The binder, an antibody Fv, covers a surface of the bacterial protein Gsl3590 made up of a helical stretch, neighboring strands and a proline-rich loop. Nothing here is measured in a laboratory: both structures and outcomes are computed predictions.

Target: MMRIVEEALGCKWSLEILNQVRRGVHRPGALARSLDGLSTKVLNDRLGEFVRYGLLEKRSYPEIPPHVEYTLTDFGRRFVDVLDSIEQLQREVSDPEK

Starting binder: VH: QVQLQQPGAELVMPGASVKLSCKASGYTFTKFLIHWVKQRPGEGLEWIGEINTLTDRTNDNQKFKGKATLTVDKSSSTAYMQLSSLTSEDSAVYYCARSHDSPSSPDTMAYWGQGTSVTVSS VL: DIQMTQSPSSLSASLGGKVTITCKASQDIEDLLAWYQHKPGKGPRLLIHYADDLEPGIPSRFSGSGSGRDYSFSISNLEPVDIATYYCLQTFYGSTFGAGTKLELK

Predicted structure:
Amino acid sequence: MMRIVEEALGCKWSLEILNQVRRGVHRPGALARSLDGLSTKVLNDRLGEFVRYGLLEKRSYPEIPPHVEYTLTDFGRRFVDVLDSIEQLQREVSDPEK
Amino acid sequence: QVQLQQPGAELVMPGASVKLSCKASGYTFTKFLIHWVKQRPGEGLEWIGEINTLTDRTNDNQKFKGKATLTVDKSSSTAYMQLSSLTSEDSAVYYCARSHDSPSSPDTMAYWGQGTSVTVSS
Amino acid sequence: DIQMTQSPSSLSASLGGKVTITCKASQDIEDLLAWYQHKPGKGPRLLIHYADDLEPGIPSRFSGSGSGRDYSFSISNLEPVDIATYYCLQTFYGSTFGAGTKLELK
């Protein structure tokens, strides 16, 4: 558990990729286009880790041309919700107007 | 060191089923995928499918739908492949393999067992 | 499904020489391509992953290159231990091996 949090929090792209997947962006090409400056190799790196830790599921579609999609698992949705709560607390601490 | 231990041989009857084992050691079993690969005598390598050892979800080659069923036992760090309704076409060497350490190549088969030779007798 | 066309199916080459094997995918596979060495009686051995990343412990005389649909694998300074069958593997959509290339020394 703590190692999963370290991996997710240790890279800017991790949270942004997970949030795009939550918003319905499921194809690797679309994910790369949705995040300026994200290389395909970094994207594949992050997606591979998210599948490995059970946050995402890779699904294969035998259409023409065949394609793949990445979707949040039940665990992945709960994980992102926890990270959202942590991020909200961070903003509250950093807000000088209080 | 990563090791995948497979039995060397299985002799089975046509129409029967066989359950092949792949015992993993030297790493955290639930962190990596396990793949299965078939090679018939004199032929090339053929991917059967993969299983996520944490979530139990599989991604299978459609050619093997109904033939191969992938499972894991997390408590013994062992992956299994069951082959059903055996015919002579199923006589082959079957390898298990673990996915790569590098997240850039998450589905690449990096560590391999020595293979189990399945012979479907007449 | 993604088809992998591997060429040639067999090679005969001299010690100390150089050989090149190619794989062409039926679609862009985004560098998700690996190369394997397979000797009878042993499990396959991963040589190269992500098109051109050499595995630890693999001699630098092995190399990979390519992108998109077109990938190449080379062995320089051929040695007797290099006698084997070589396979490419795509992992972009499912997994597909090439048909293999049997390497023999003259």
């Amino acid at each position: 558990m703590m190692r999963i949090v370290e991996e997710a929090l240790g890279c800017k792209w991790s949270l942004e990729i997970l949030n795009q997947v939550r918003r319905g962006v499921h194809r690797p090409g679309a994910l790369a286009r949705s995040l300026d400056g994200l290389s395909t190799k970094v994207l594949n790196d992050r997606l591979g880790e998210f599948v490995r830790y059970g946050l995402l599921e890779k699904r294969s579609y035998p259409e023409i041309p065949p394609h793949v999609e990445y979707t949040l698992t039940d665990f992945g949705r709960r994980f992102v919700d926890v990270l959202d709560s942590i991020e909200q607390l961070q903003r509250e601490v950093s807000d000088p107007e209080k | 060191q990563v090791q995948l231990q497979q039995p060397g041989a299985e002799l089975v009857m046509p129409g029967a089923s066989v359950k092949l084992s792949c015992k993993a050691s030297g790493y955290t079993f639930t962190k990596f995928l396990i793949h299965w690969v078939k090679q018939r005598p004199g032929e090339g390598l053929e991917w059967i499918g993969e299983i996520n050892t944490l979530t139990d979800r599989t991604n299978d080659n459609q050619k093997f739908k109904g033939k191969a069923t992938l499972t894991v036992d997390k408590s013994s760090s062992t992956a299994y492949m069951q082959l059903s309704s055996l015919t002579s076409e199923d006589s082959a060497v079957y390898y298990c393999a673990r996915s790569h350490d590098s997240p850039s190549s998450p589905d690449t088969m990096a560590y391999w067992g020595q293979g189990t030779s399945v012979t479907v007798s007449s | 499904d993604i088809q992998m066309t591997q060429s040639p199916s067999s090679l005969s080459a001299s010690l100390g020489g150089k050989v090149t094997i190619t794989c062409k995918a039926s679609q862009d596979i985004e560098d998700l391509l690996a190369w394997y060495q397979h000797k009878p009686g042993k499990g396959p051995r991963l040589l190269i992953h992500y098109a051109d990343d050499l595995e630890p412990g693999i001699p630098s005389r092995f190399s990979g290159s390519g992108s998109g649909r077109d990938y190449s694998f080379s062995i320089s300074n051929l040695e007797p231990v290099d006698i084997a069958t070589y396979y490419c593997l795509q992992t972009f959509y499912g997994s597909t091996f090439g048909a293999g290339t049997k390497l023999e020394l003259k």

Numbering runs sequentially along each chain, without an antibody scheme. Each variant is compared with the parent sequence, the best design so far.

## Variant 1

Q: Is heavy-chain proline 103 to lysine predicted to raise affinity?

A: No, predicted affinity falls. Neither the starting binder nor this CDR-H3 variant docks reliably, so contacts cannot explain the difference.

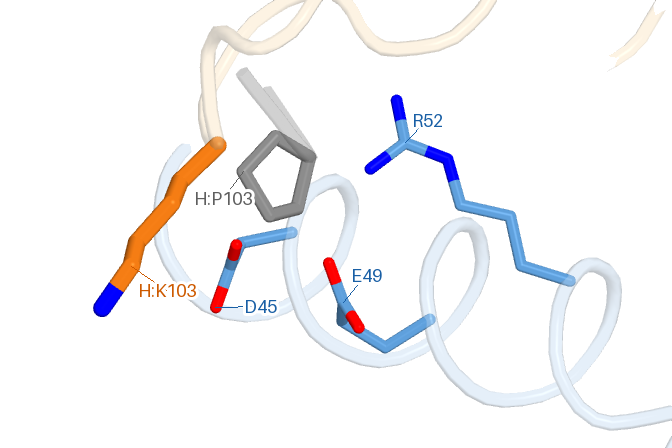
Heavy-chain proline 103 (gray) to lysine (orange), with target Asp45, Glu49 and Arg52 (blue). Only one of the repeated predictions is pictured each time, with dashes for its possible hydrogen bonds; some don't hold up in repeat predictions, and the text doesn't count them.

## Variant 2

Q: Does light-chain glutamate 30 to leucine leave predicted affinity intact?

A: No, predicted affinity actually increases, and the mutation is kept. A credible pose emerges, with this CDR-L1 leucine against target Pro28 and Thr40 and its backbone hydrogen-bonded to target Asn44. An uncharged side chain probably suits this patch better.

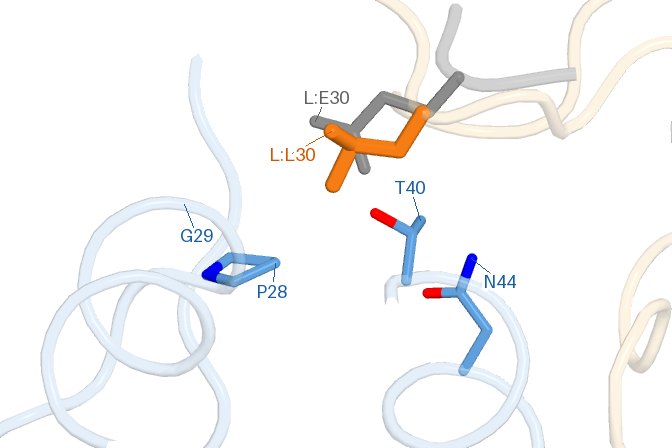
Light-chain glutamate 30 to leucine, with target Pro28, Thr40 and Asn44.

## Variant 3

Q: Is light-chain tyrosine 93 to isoleucine predicted to improve on the parent sequence?

A: No, it is a step backward. In CDR-L3, isoleucine retains target Pro66, His67 and Val68 but loses target Ser60 and Tyr61. Heavy-chain contacts with target Gly48 and Arg52 also disappear, suggesting that in this parent sequence the mutation disturbs the wider fit.

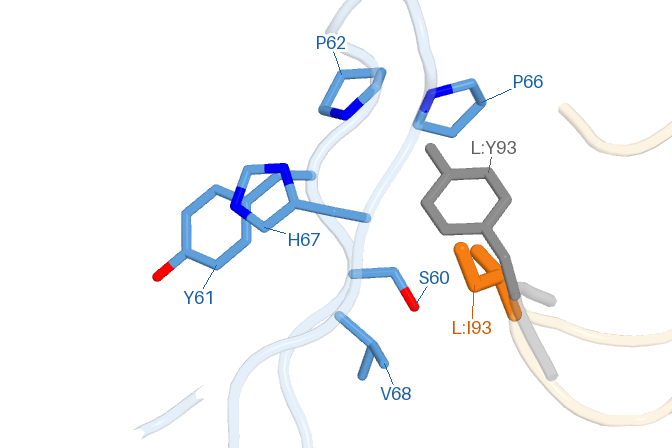
Light-chain tyrosine 93 to isoleucine, with target Ser60, Tyr61 and Pro66 to Val68.

## Variant 4

Q: Is heavy-chain serine 102 to threonine expected to gain affinity?

A: No, it reduces predicted affinity. This CDR-H3 serine makes a backbone hydrogen bond to target Arg52, which threonine only grazes. The branched side chain may shift the backbone.

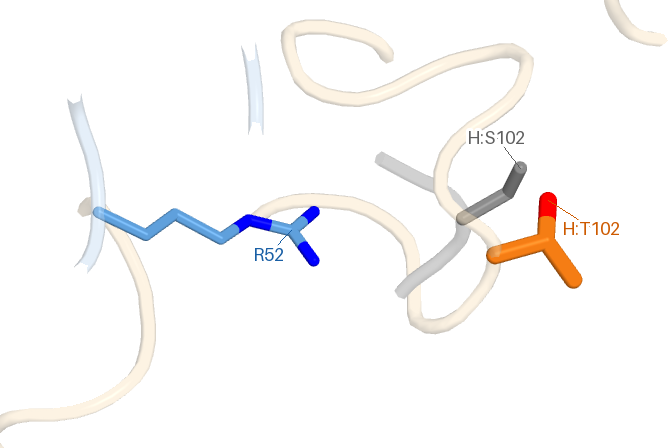
Heavy-chain serine 102 to threonine, with target Arg52.

## Variant 5

Q: Does heavy-chain aspartate 107 to glutamine preserve modelled affinity?

A: No, modelled affinity drops. This CDR-H3 aspartate forms a salt bridge with target Lys58, whereas neutral glutamine leaves the pose uncertain. The charge pair likely helps anchor the loop.

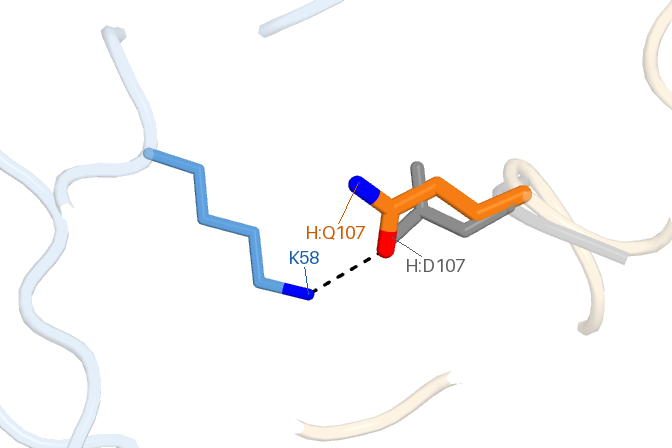
Heavy-chain aspartate 107 to glutamine, with target Lys58.

## Variant 6

Q: Is heavy-chain serine 102 to tyrosine a predicted improvement?

A: No, it is a setback. The backbone bond to target Arg52 goes, tyrosine finds no lasting partner, and heavy-chain Pro103 leaves target Gly48. Together with threonine, this suggests that the position favors a small residue.

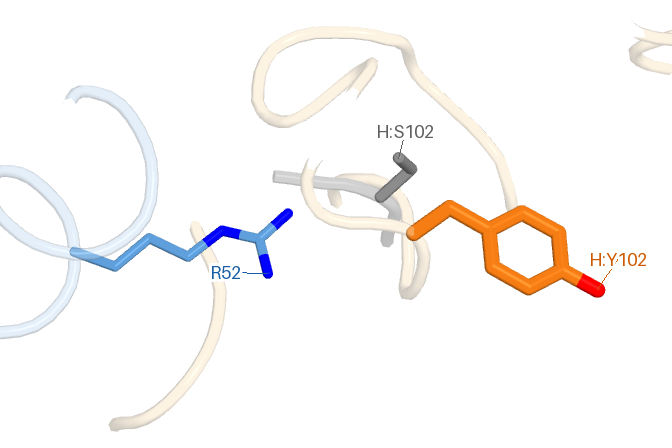
Heavy-chain serine 102 to tyrosine, with target Arg52.

## Variant 7

Q: Is light-chain leucine 30 to lysine predicted to strengthen binding?

A: No, predicted binding is far weaker. Leucine rests against target Pro28 and Thr40, but lysine yields no dependable pose. Since glutamate also fares poorly, either charge seems unwelcome here.

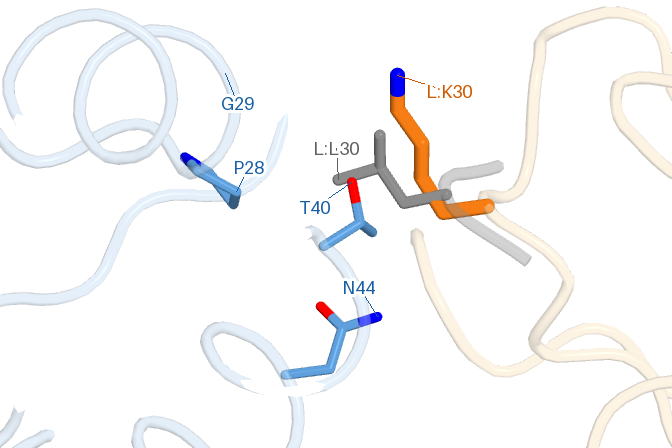
Light-chain leucine 30 to lysine, with target Pro28, Thr40 and Asn44.

## Variant 8

Q: Does heavy-chain serine 104 to lysine leave computed affinity intact?

A: No, computed affinity drops sharply. This CDR-H3 serine sits against target Asp45, and with lysine the binder has no clear placement. Opposite charges might be expected to attract, but the long side chain may not fit against the helix.

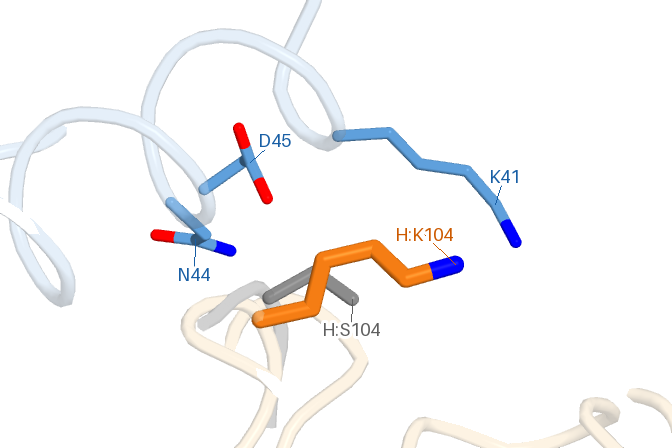
Heavy-chain serine 104 to lysine, with target Lys41, Asn44 and Asp45.

## Variant 9

Q: Is heavy-chain arginine 57 to phenylalanine predicted to improve on the parent sequence?

A: Yes, it is an improvement and is carried forward. This CDR-H2 arginine forms a salt bridge with target Glu57 but lies near the positive target Arg59. Phenylalanine lies against both, probably relieving repulsion while covering their nonpolar stems.

Heavy-chain Asn52 and Asn59 gain hydrogen bonds to the target backbone at Val51 and Lys58, respectively, and heavy-chain Leu54 meets target Tyr53. Light-chain Leu30 loses target Pro28.

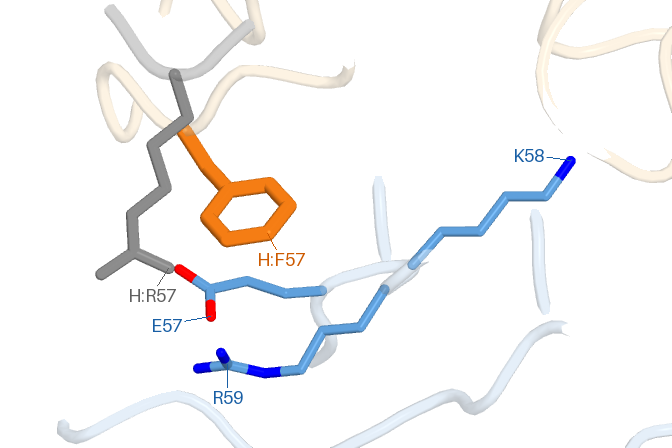
Heavy-chain arginine 57 to phenylalanine, with target Glu57, Lys58 and Arg59.

## Variant 10

Q: Is light-chain threonine 91 to aspartate expected to raise affinity?

A: No, it lowers predicted affinity. Both residues make the same backbone hydrogen bond from CDR-L3 to target Lys58, so the contacts leave the loss unexplained.

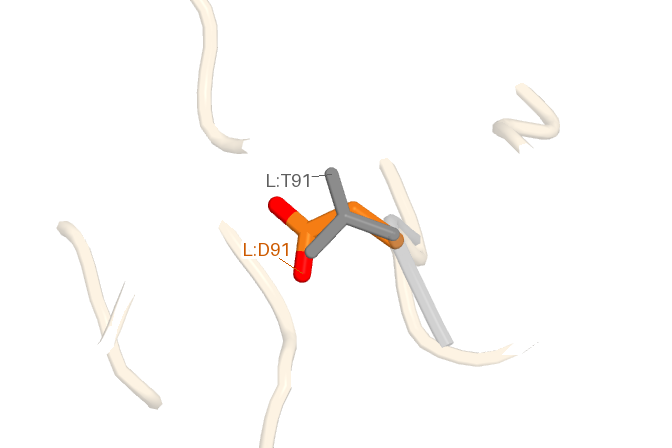
Light-chain threonine 91 to aspartate, with no target residue close enough to draw.

## Variant 11

Q: Does light-chain leucine 32 to isoleucine preserve predicted affinity?

A: Yes, predicted affinity is essentially intact. Both isomers touch target Asn44 from CDR-L1 and appear to do the same job. The parent sequence keeps leucine.

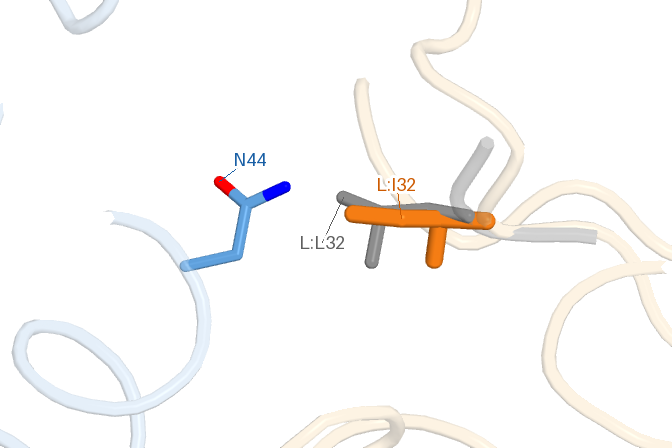
Light-chain leucine 32 to isoleucine, with target Asn44.

## Variant 12

Q: Is heavy-chain serine 104 to glutamine, together with light-chain tyrosine 93 to arginine, a predicted improvement?

A: No, it is a large step backward, with no trustworthy pose. In the parent sequence, the serine touches target Asp45 and the tyrosine spans target Ser60, Tyr61 and Pro66 to Val68. Crowding at the helix or charge on a partly nonpolar patch could be responsible, but the two effects cannot be separated.

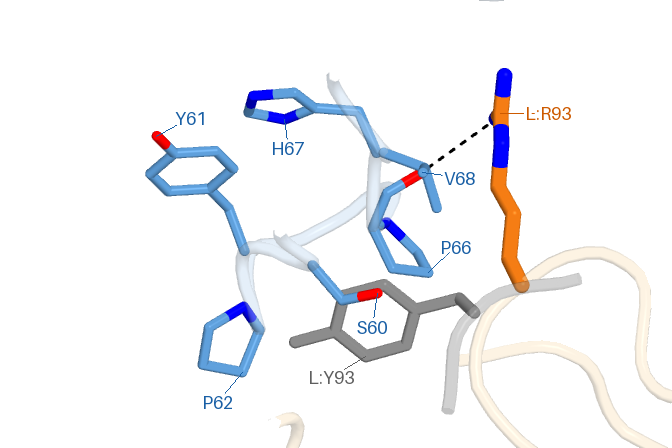
Light-chain tyrosine 93 to arginine, with target Ser60, Tyr61 and Pro66 to Val68.

## Variant 13

Q: Is light-chain tyrosine 93 to isoleucine predicted to raise the affinity of the current parent sequence?

A: Yes, predicted affinity improves, and isoleucine is kept. It gives up target Tyr61 but holds target Ser60, Pro66, His67 and Val68. Heavy-chain Asn52 and Thr55 gain hydrogen bonds to target Glu57, while heavy-chain contacts with target Val51 and Tyr53 lapse.

The same mutation loses in variant 3, whose parent sequence differs only in lacking heavy-chain Phe57. That residue may seat the binder in a way that suits the smaller side chain.

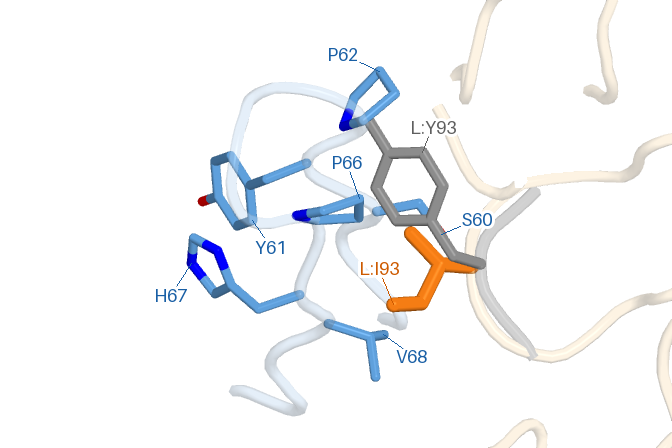
Light-chain tyrosine 93 to isoleucine, with target Ser60, Tyr61 and Pro66 to Val68.

## Variant 14

Q: Does heavy-chain proline 103 to glutamate leave modelled affinity intact?

A: No, modelled affinity drops. Proline lies along target Asp45, Gly48 and Glu49. Glutamate gains a salt bridge to target Arg46, and heavy-chain Ser104 adds a backbone bond to target Asp45. However, the new charge sits near both acidic target residues, and repulsion or lost proline rigidity may outweigh the gains.

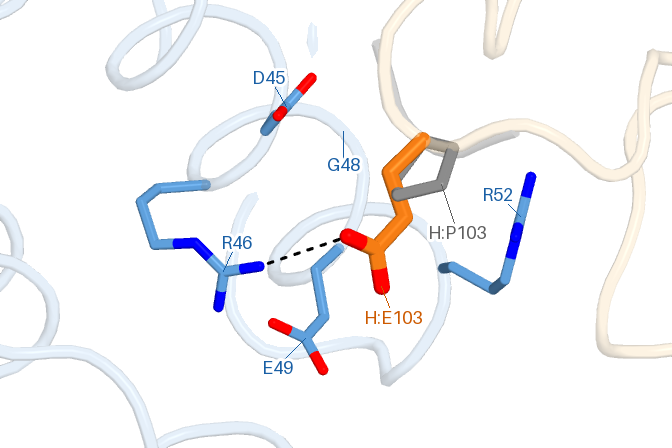
Heavy-chain proline 103 to glutamate, with target Asp45, Arg46, Gly48 and Glu49.

## Variant 15

Q: Is heavy-chain proline 106 to phenylalanine, together with light-chain glycine 94 to tyrosine, a predicted improvement?

A: Yes, it is a step forward, and both are kept. In CDR-H3, proline touches only target Gly48, while phenylalanine also reaches target Val51 and Lys58. In CDR-L3, tyrosine retains glycine's backbone bond to target Ser60, adds a bond to that residue's backbone, and covers target Ser60, Tyr61 and Pro62.

Target Asn44 gains contacts from both chains, although some packing elsewhere on target Ser60 and Pro66 is lost. The rings plausibly fill unused space, but neither can be credited alone.

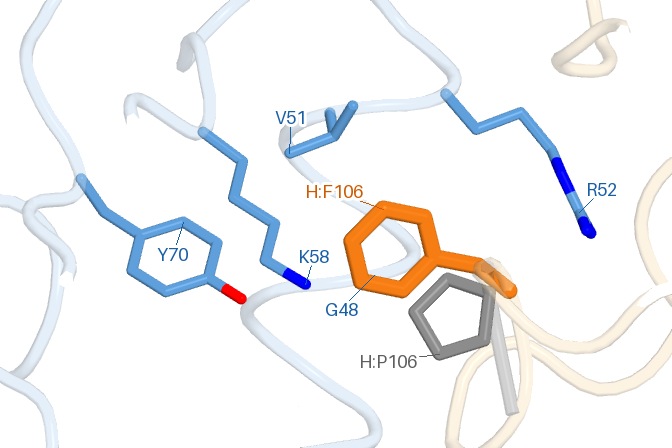
Heavy-chain proline 106 to phenylalanine, with target Gly48, Val51 and Lys58.

## Variant 16

Q: Is heavy-chain proline 103 to isoleucine, together with light-chain phenylalanine 92 to threonine, expected to gain affinity?

A: No, predicted affinity falls steeply. Threonine keeps the CDR-L3 backbone bond to target Lys58 but loses the ring's packing against target Pro28 and Val68. Isoleucine adds target Arg52 to proline's contacts, yet heavy-chain Lys31 stops packing against that arginine, and heavy-chain Ser104 leaves target Asn44 and Asp45. Either mutation, or both, could cause the decline.

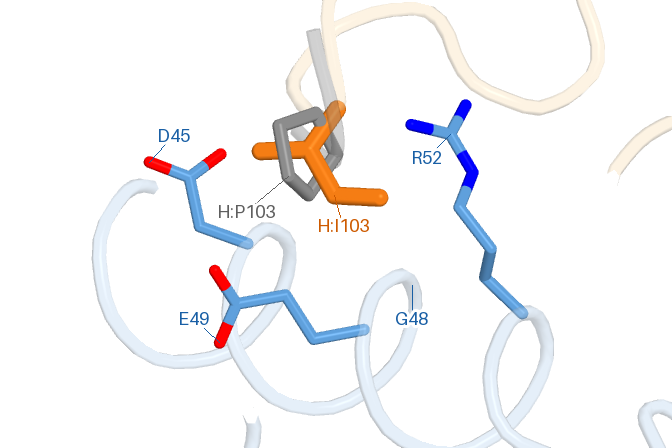
Heavy-chain proline 103 to isoleucine, with target Asp45, Gly48, Glu49 and Arg52.

## Variant 17

Q: Does light-chain isoleucine 93 to valine preserve computed affinity?

A: Yes, computed affinity is about the same, so isoleucine stays. Valine retains target Pro66, His67 and Val68 and adds target Ser60, while light-chain Gln27 bonds to the backbone of target Pro66. Either branched nonpolar residue seems adequate in this setting.

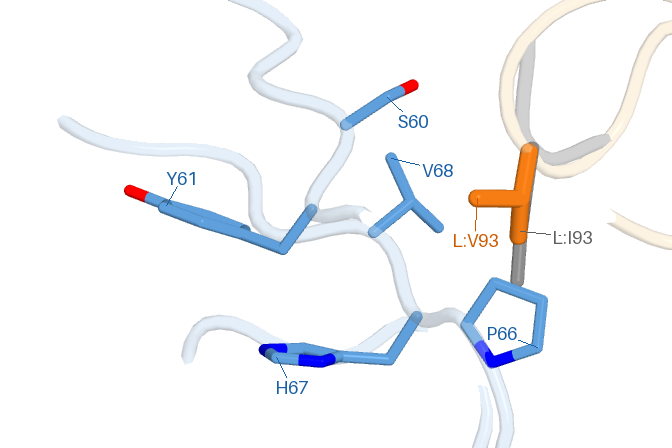
Light-chain isoleucine 93 to valine, with target Ser60 and Pro66 to Val68.

## The resulting design

Variant 15 is the best overall, predicted to bind far better than the starting binder. It carries heavy-chain Phe57 and Phe106 with light-chain Leu30, Ile93 and Tyr94.

Final binder: VH: QVQLQQPGAELVMPGASVKLSCKASGYTFTKFLIHWVKQRPGEGLEWIGEINTLTDFTNDNQKFKGKATLTVDKSSSTAYMQLSSLTSEDSAVYYCARSHDSPSSFDTMAYWGQGTSVTVSS VL: DIQMTQSPSSLSASLGGKVTITCKASQDILDLLAWYQHKPGKGPRLLIHYADDLEPGIPSRFSGSGSGRDYSFSISNLEPVDIATYYCLQTFIYSTFGAGTKLELK

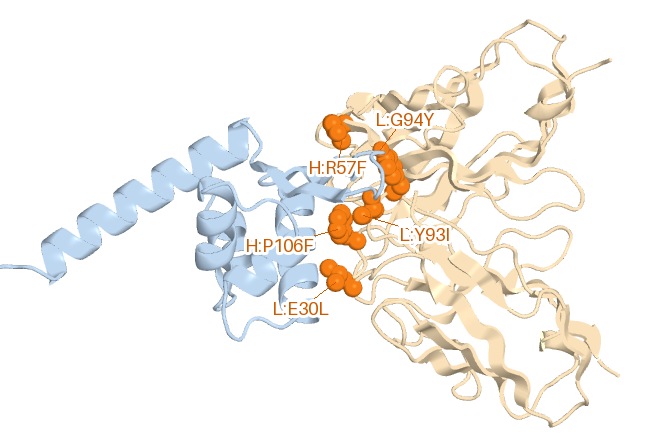
The final complex, with the target pale blue, the binder pale orange and side chains that differ from the start as orange spheres.

## What this target wants

Along the target helix, the predictions favor a compact heavy-chain loop of Ser102, Pro103 and Ser104, with the preceding backbone bonding to target Arg52. Light-chain Leu30, Leu32 and Tyr50 surround target Asn44, and light-chain Asp53 pairs with target Lys41.

On the strands, target Lys58 is a hub, taking a salt bridge from acidic heavy-chain Asp107 and backbone bonds from light-chain Thr91 and Phe92. The predictions favor an aromatic ring at heavy-chain 57, over target Glu57 and Arg59, and rings at heavy-chain 106 and light-chain 94, tested only as a pair. Light-chain Phe92 is probably worth keeping too. Light-chain 93 suits isoleucine or valine, though isoleucine helps only once heavy-chain Phe57 is present.

The predictions argue against charge at light-chain 30 or heavy-chain 103, aspartate at light-chain 91, larger side chains at heavy-chain 102 or 104, and neutralizing heavy-chain Asp107. A nearby opposite charge on the target is not, by itself, reason enough to add a charged residue.